# Design review: a minibinder for a four-helix bundle copper-binding protein

The binder covers a mostly helical surface on a four-helix bundle copper-binding protein from Colwelliaceae, where alanines, a proline and a leucine lie among glutamates and lysines. It is a 94-residue minibinder that meets this surface with several strands and nearby loops.

Target sequence: MSDELKSDTKARRNLLKGLLATSAVMAAAPVLSAQDHSHHHHQMTKINKALVNIANECTQHGDECIDHCIELFKSGDTTVARCAETVNEMIVMCHALAKMGTYQSEQLVAVAKICIDVCEVCAEECGKHSKHPQCKACEASCLECIEECKKIIS

Starting binder: QIRISESVNSSGIEILEAEQLDENRVLLIVRDENGNIYEEIIEDLPPSRILEVRARKTNGGLAYKIRYYNLDTGSEWAVLYFAEEDLKFFYRLN

Predicted complex (target, then binder):
């Protein structure tokens, strides 16, 4: 005899807990209606989220690209050396960008201006090596990051 | 319902329509830089609700970026798809 009835009961309770918790959160809305209606702050939050998303994507594709560059170096192929240097710099800047975007730093615009230049160099160097899938993905992410940074400084 | 976003560097590539065919596939109607219109079917997606699509020309070729909600995990993802090579790169957004 199995305890299948007890297991089935536990599964049902877990589903109801998740649903009820969601409903309870919705009841807090009246206090928020008295908030400041500044469109500038709300627009920065939306733009910051898009920027944070692409910055994190850039770090992931950058890490994959570096891993691939190391594999090429092990095989004696050093043609991607400059690409690897620019990708390392891009990764550092995109970590900073994602963090400052998340915390809505007053320095975000200044960092975004620097990040445009860093990502432009990285995209150009990765684009020279588009036969490598990891370089293709890194270039595409850098180009989108430039676009999102430009929205921040506009 | 699918948002079609224009990229600054689309180089004349335009997504005219986007339709989700089922939970694993999306159809795009695309106009290339020469004005030719063709279908792009992006397959083998995880069970998803497609939120946004865009196209970008890179030195590595035409890439599509698809933002989607993963129906199995409840998280938001993007896929970068190079159609000529049939290469997909997945990234979680949240």
């Amino acid at each position: 005899m199995s305890d299948e009835l007890k297991s089935d009961t536990k599964a049902r309770r877990n589903l109801l807990k998740g649903l009820l918790a969601t409903s309870a959160v919705m009841a807090a809305a009246p206090v928020l209606s008295a908030q400041d209606h500044s469109h500038h702050h709300h627009q920065m939050t939306k733009i910051n989220k898009a920027l944070v998303n692409i910055a994190n994507e850039c770090t992931q594709h950058g890490d994959e690209c570096i891993d691939h560059c190391i594999e090429l170096f092990k095989s004696g192929d050093t043609t991607v050396a400059r690409c690897a240097e620019t990708v390392n710099e891009m990764i550092v800047m995109c970590h900073a960008l994602a963090k400052m975007g998340t915390y809505q730093s007053e320095q975000l615009v200044a960092v975004a201006k620097i990040c445009i230049d860093v990502c432009e160099v990285c995209a150009e160097e990765c684009g020279k090596h588009s036969k490598h899938p990891q370089c293709k993905a890194c270039e595409a992410s850098c180009l989108e990051c430039i676009e999102e940074c430009k929205k921040i400084i506009s | 319902q699918i948002r079609i976003s224009e990229s600054v560097n689309s180089s004349g590539i335009e997504i005219l329509e986007a339709e989700q065919l089922d939970e694993n596939r999306v159809l795009l109607i695309v106009r290339d830089e020469n004005g030719n219109i063709y279908e792009e079917i992006i397959e083998d997606l995880p069970p998803s609700r497609i939120l946004e699509v865009r196209a970008r020309k890179t030195n590595g070729g035409l890439a599509y970026k698809i933002r989607y909600y993963n129906l199995d995990t409840g998280s938001e993802w993007a896929v970068l798809y190079f159609a000529e090579e049939d290469l997909k790169f997945f990234y979680r957004l949240n």

All structures and outcomes here are model predictions, and experiments might show something different. Each step makes one mutation in the incumbent, the best binder so far, and is judged against it.

## 1. K65→H

Binder K65, on strand 5, forms salt bridges with target E57 and E144. The mutation to histidine greatly weakens predicted affinity. The variant cannot be placed on the target with confidence. Histidine is shorter than lysine and mostly neutral, so it probably cannot hold the two carboxylates.

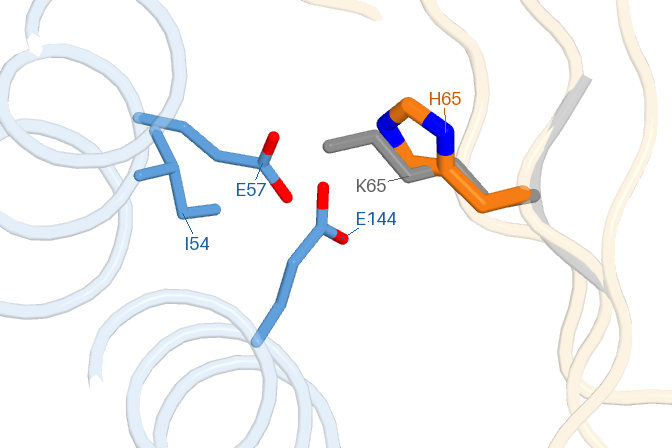
K65→H with target I54, E57 and E144, showing the old side chain in gray, the new one in orange and target residues in blue. In every panel, a dashed line is a polar contact in that particular model; the description keeps to bonds found in a majority of the models.

## 2. E85→Y

Binder E85 sits in a loop and pairs with target K136. Carrying tyrosine there, the modelled complex appears less stable than the incumbent. No reliable binding arrangement emerges, and the likely cost is the loss of a negative charge facing the lysine.

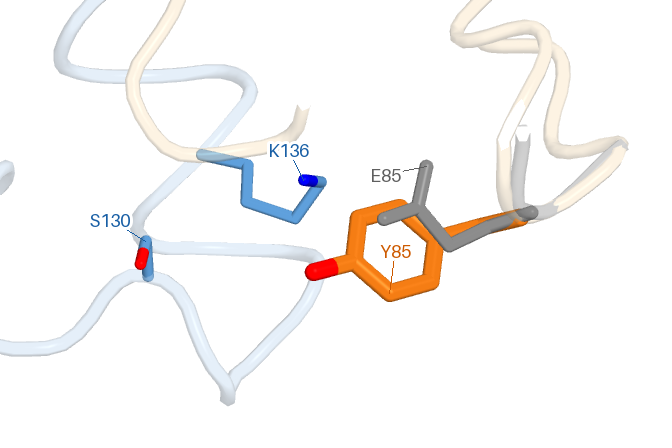
E85→Y with target S130 and K136.

## 3. F89→I

On strand 7, binder F89 rests against target H61, P133 and A137. The expectation is that isoleucine strengthens binding greatly, and this variant becomes the incumbent.

The binder shifts, and I89 touches only target P133. A shorter list of contacts does not itself explain the gain. One reading is that the aromatic ring is too bulky here, and a smaller hydrophobic group lets the strand settle better.

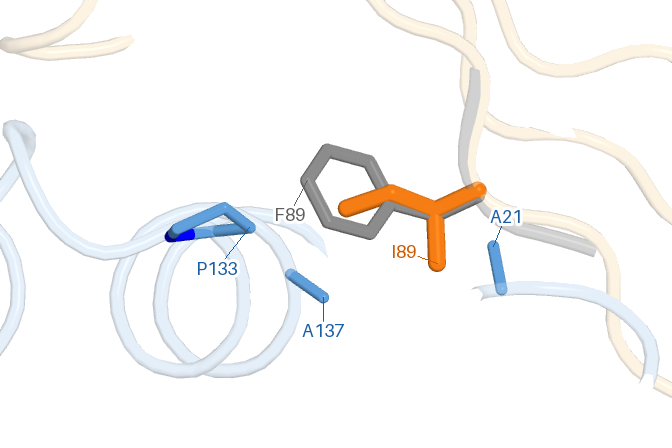
F89→I with target A21, P133 and A137.

## 4. Y91→R

In the incumbent, Y91 on strand 7 hydrogen-bonds to target E57 and lies against both E57 and H61. Arginine lowers predicted affinity, so tyrosine stays.

R91 contacts target Q60 and H61, with a hydrogen bond to Q60 and a salt bridge to E64. As the binder moves, its S7 gains a hydrogen bond to target E147 and its R92 loses a backbone hydrogen bond to target Q60. The new polar contacts apparently do not repay the loss of the ring and its hold on E57.

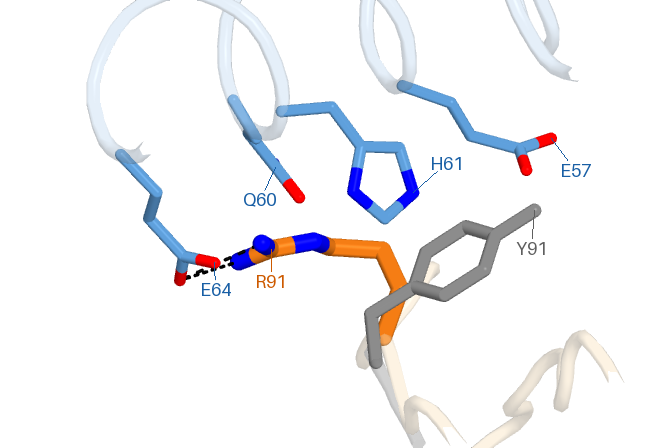
Y91→R with target E57, Q60, H61 and E64.

## 5. F82→E

Binder F82, on strand 6, leans on target K136. With glutamate in its place, the computed complex looks far less stable than the incumbent, and its geometry is uncertain. An acid beside a lysine might seem attractive, but much of a lysine side chain is hydrocarbon. The ring probably covers that portion, which a carboxylate would do poorly.

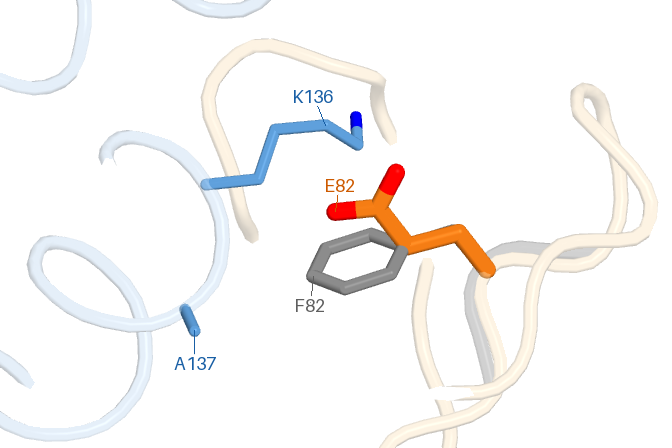
F82→E with target K136 and A137.

## 6. D44→P

Binder D44 lies in a loop and has no consistent contact with the target. Proline is expected to leave binding about unchanged, and it is not kept. P44 finds no steady partner either. The binder shifts, and its R54 loses both a salt bridge to target E148 and an unfavorable approach to target K151, effects that may cancel.

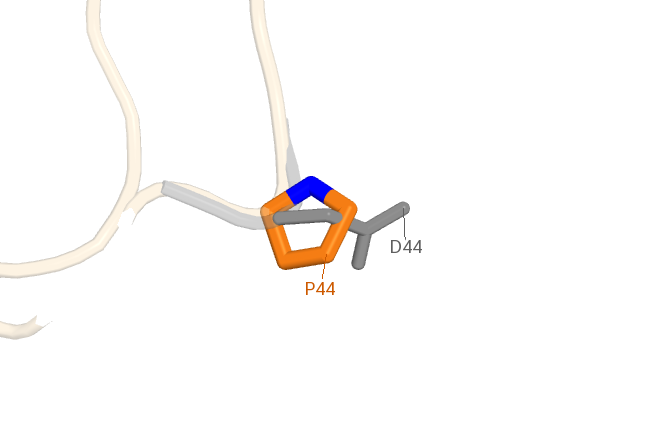
D44→P, with no target residue near enough to draw.

## 7. N94→W

N94, the binder's C-terminal loop residue, makes no lasting target contact. Tryptophan leaves predicted affinity essentially as is, and the incumbent stands. W94 only grazes target N53, probably burying too little surface to matter. In the accompanying shift, binder S7 gains a hydrogen bond to target E147, while binder R92 loses its backbone bond to target Q60.

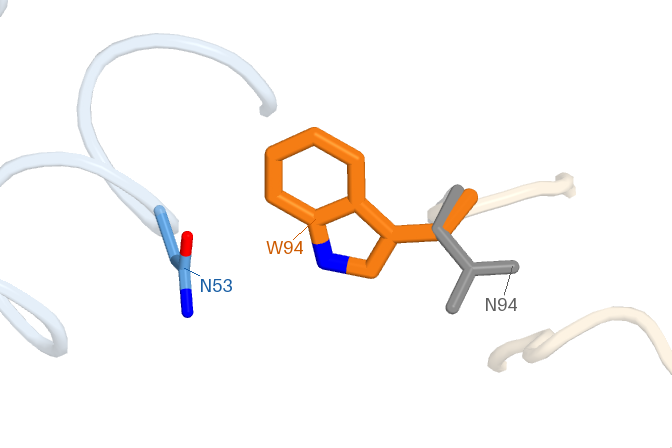
N94→W with target N53.

## 8. E85→D

This mutation shortens binder E85, the loop partner of target K136, by one methylene. Carrying aspartate, the modelled complex appears more stable than the incumbent, and D85 goes forward alongside I89.

The salt bridge survives as the binder adjusts. Binder G60 gains a backbone hydrogen bond to target E139, and binder R92 loses its own to target Q60. Taken with the tyrosine result, this suggests that the position needs its charge, and that a shorter, less flexible acid presents it better.

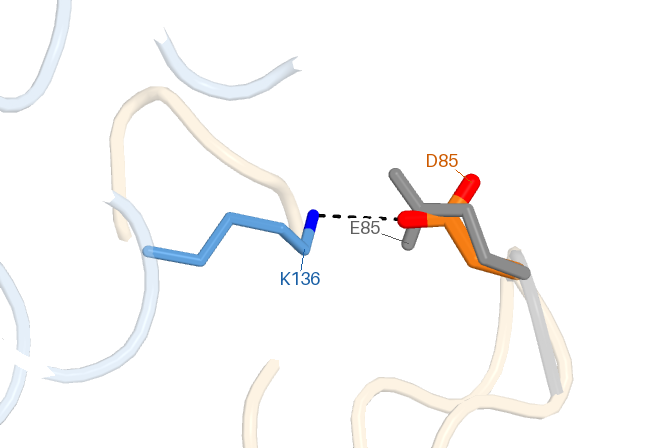
E85→D with target K136.

## 9. I89→K

Binder I89 touches target P133 from strand 7. The prediction is that lysine weakens binding severely, so isoleucine remains.

K89 lies against target H61 and A137 and forms a salt bridge with E64. The repositioned binder gains a bridge from R56 to target E144, but its V8 and G60 lose backbone hydrogen bonds to target E147 and E139, respectively. Since isoleucine outranks both phenylalanine and lysine, the site seems to suit a compact nonpolar group.

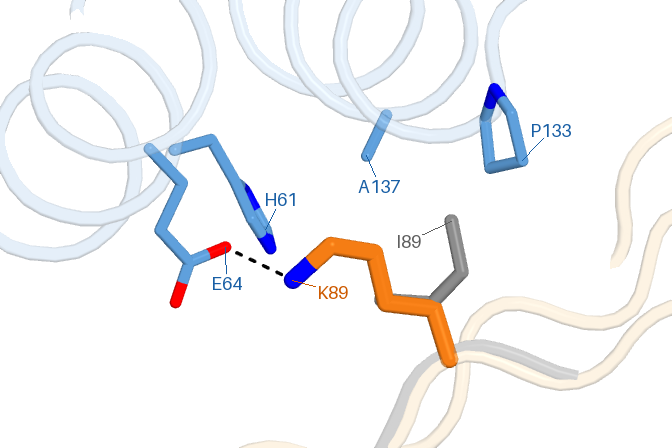
I89→K with target H61, E64, P133 and A137.

## 10. K65→I

The incumbent's K65 bridges target E57 and E144 and also lies against E144. Isoleucine sharply reduces predicted affinity. There is no dependable structure to inspect, but a branched hydrocarbon offers nothing to balance the two glutamates, which probably accounts for the drop.

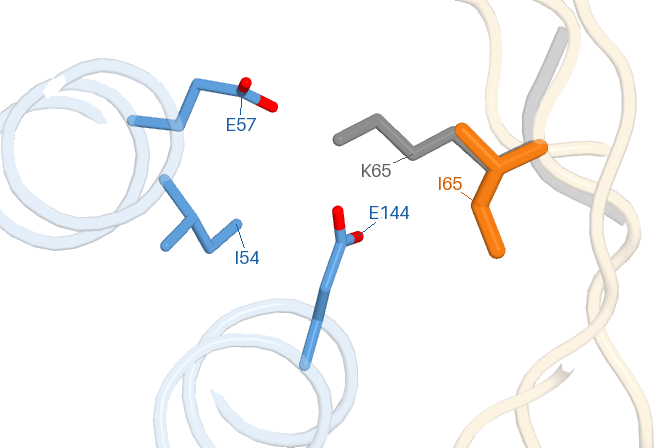
K65→I with target I54, E57 and E144.

## 11. K65→L

Leucine now replaces the same strand 5 lysine between target E57 and E144. The computed complex appears far less stable than the incumbent, and again the binder's placement is unresolved. Histidine, isoleucine and leucine differ in shape yet fare alike, which points to lysine's charge and reach as the features that matter.

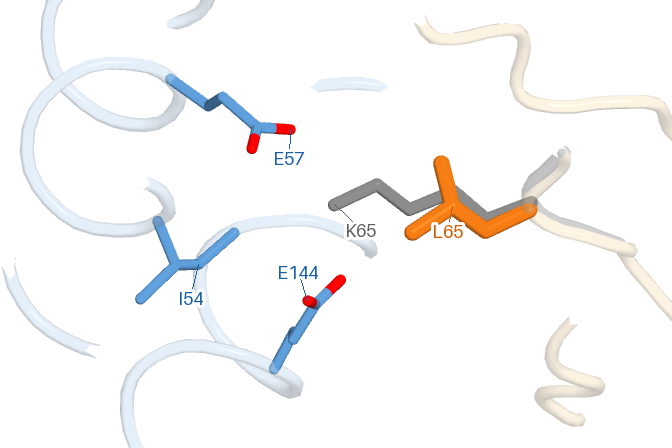
K65→L with target I54, E57 and E144.

## 12. Y91→R

The mutation from step 4 is applied to the binder carrying D85, where Y91 still hydrogen-bonds to target E57 and touches E57 and H61. Binding is again expected to weaken, and tyrosine is retained.

The binder shifts, with R91 hydrogen-bonding to both target Q60 and H61 and pairing with E64. The same result in two backgrounds supports the idea that tyrosine's fit is worth more than these extra polar links.

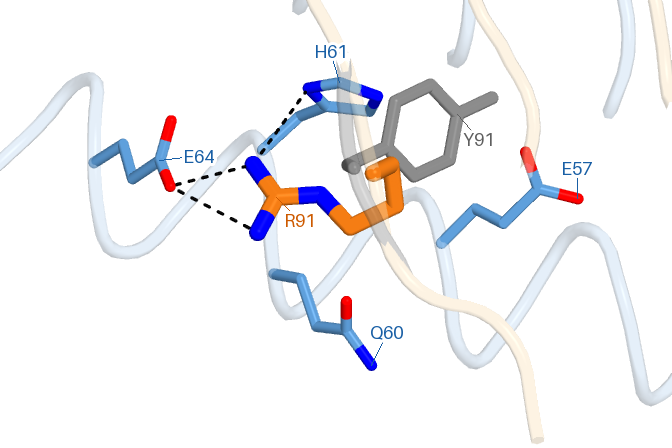
Y91→R with target E57, Q60, H61 and E64.

## 13. R56→I

Binder R56, on strand 4, runs along target L143 and E144 and forms a salt bridge with E147. Isoleucine improves predicted affinity and joins D85 and I89 in the incumbent.

I56 sits against target A140, L143 and E144. The binder resettles, bringing its V8 onto target L143 and E144 and its N9 onto L143. Besides the R56 bridge, target E147 loses its bridge to binder R54 and its bond to the V8 backbone, and binder N59 gives up a hydrogen bond to target E139. Better burial around L143 plausibly outweighs these polar contacts, which must compete with water.

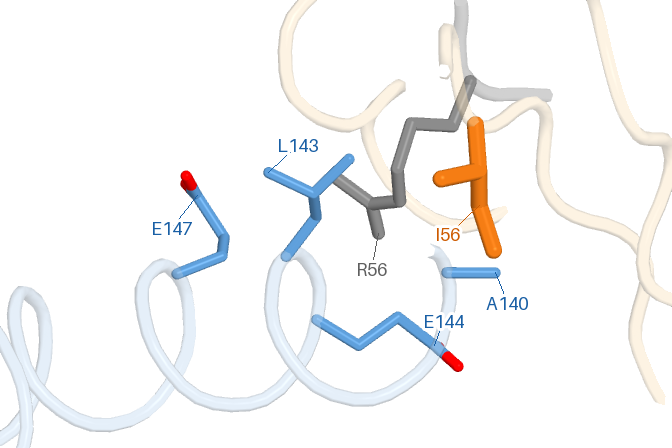
R56→I with target A140, L143, E144 and E147.

## 14. R92→E

In the current incumbent, R92 on strand 7 has a backbone hydrogen bond to target Q60. With glutamate, the modelled complex appears about as stable as the incumbent, which is kept. The bond persists despite a shift of the binder. A main-chain contact does not need a particular side chain, which may be why charge reversal is tolerated.

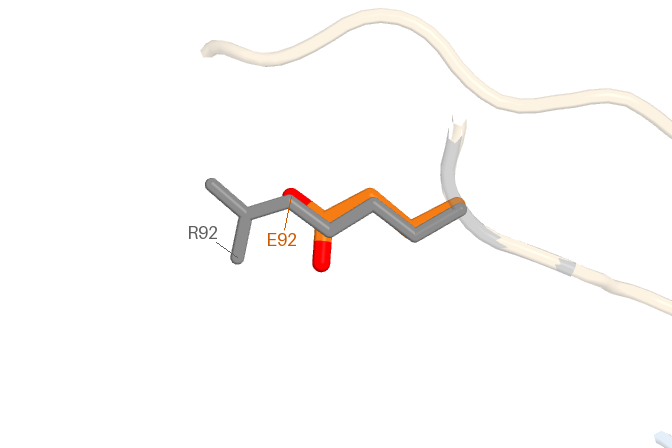
R92→E, with no target residue close enough to show.

## 15. N34→D

Binder N34 occupies a loop without steady target contact. Aspartate is predicted to leave binding much the same and is not carried forward. D34 does not engage the target either, so the added charge presumably has little to act on.

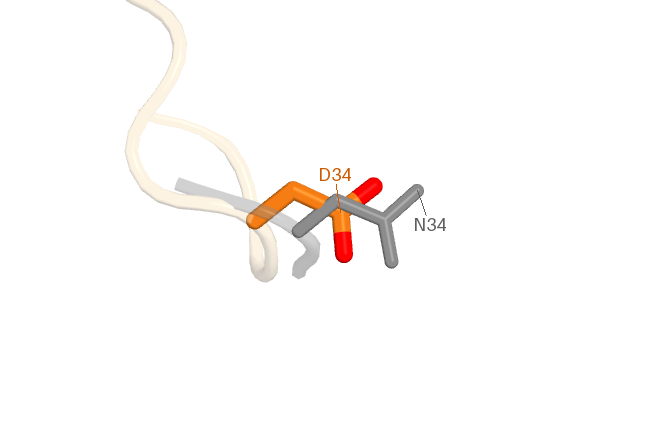
N34→D, with no target residue within drawing range.

## 16. K57→L

Binder K57, on strand 4, only brushes target L143. Leucine leaves predicted affinity about where it is, and the incumbent holds. Although the binder moves, L57 makes the same marginal contact. Neighboring side chains on a strand point opposite ways, so this one probably faces away from the patch that binder I56 covers.

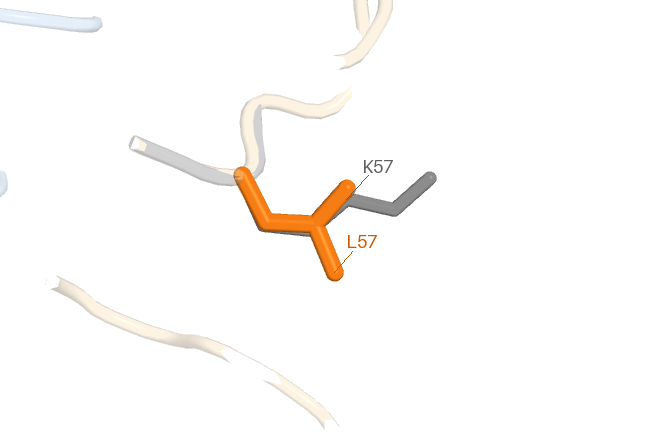
K57→L, with no target residue near enough to draw.

## The best design and what the target wants

The best design is the one from step 13, carrying R56→I, E85→D and F89→I. Its predicted binding ranks far above that of the start, and its interface is modelled with confidence.

Final binder: QIRISESVNSSGIEILEAEQLDENRVLLIVRDENGNIYEEIIEDLPPSRILEVRAIKTNGGLAYKIRYYNLDTGSEWAVLYFAEDDLKIFYRLN

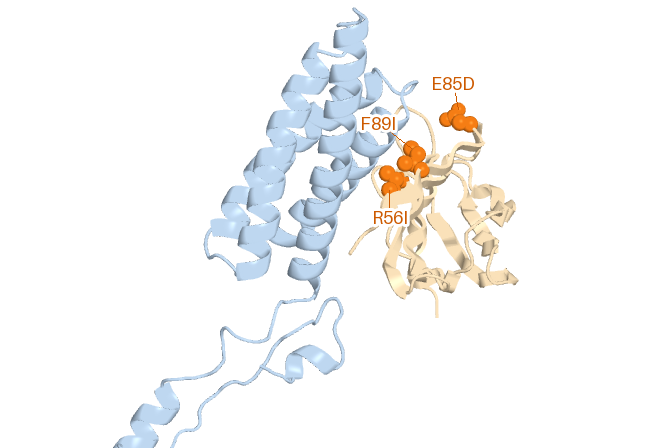
The whole final complex, with the target in pale blue, the binder in pale orange and the side chains that differ from the start as orange spheres.

The predictions favor compact hydrophobic side chains over the target's nonpolar stretch: isoleucine at binder position 89 against target P133 and A137, and isoleucine at 56 against target A140 and L143. Binder V8, T58, L80 and L87 also line this stretch, and binder N59 and G60 add hydrogen bonds nearby, though none of these is varied here.

They also favor two charged anchors, lysine at binder position 65 between target E57 and E144, and an acid at 85, preferably aspartate, facing target K136. Of the residues tried, aromatics do best at binder positions 82 and 91, with phenylalanine against target K136 and tyrosine bonded to target E57.

The mutations tried at binder positions 34, 44, 57, 92 and 94 make little predicted difference. The predictions argue against neutralizing either anchor, restoring the bulky ring at 89, or trading the packing at 82, 89 or 91 for a charge, even where a new salt bridge is within reach.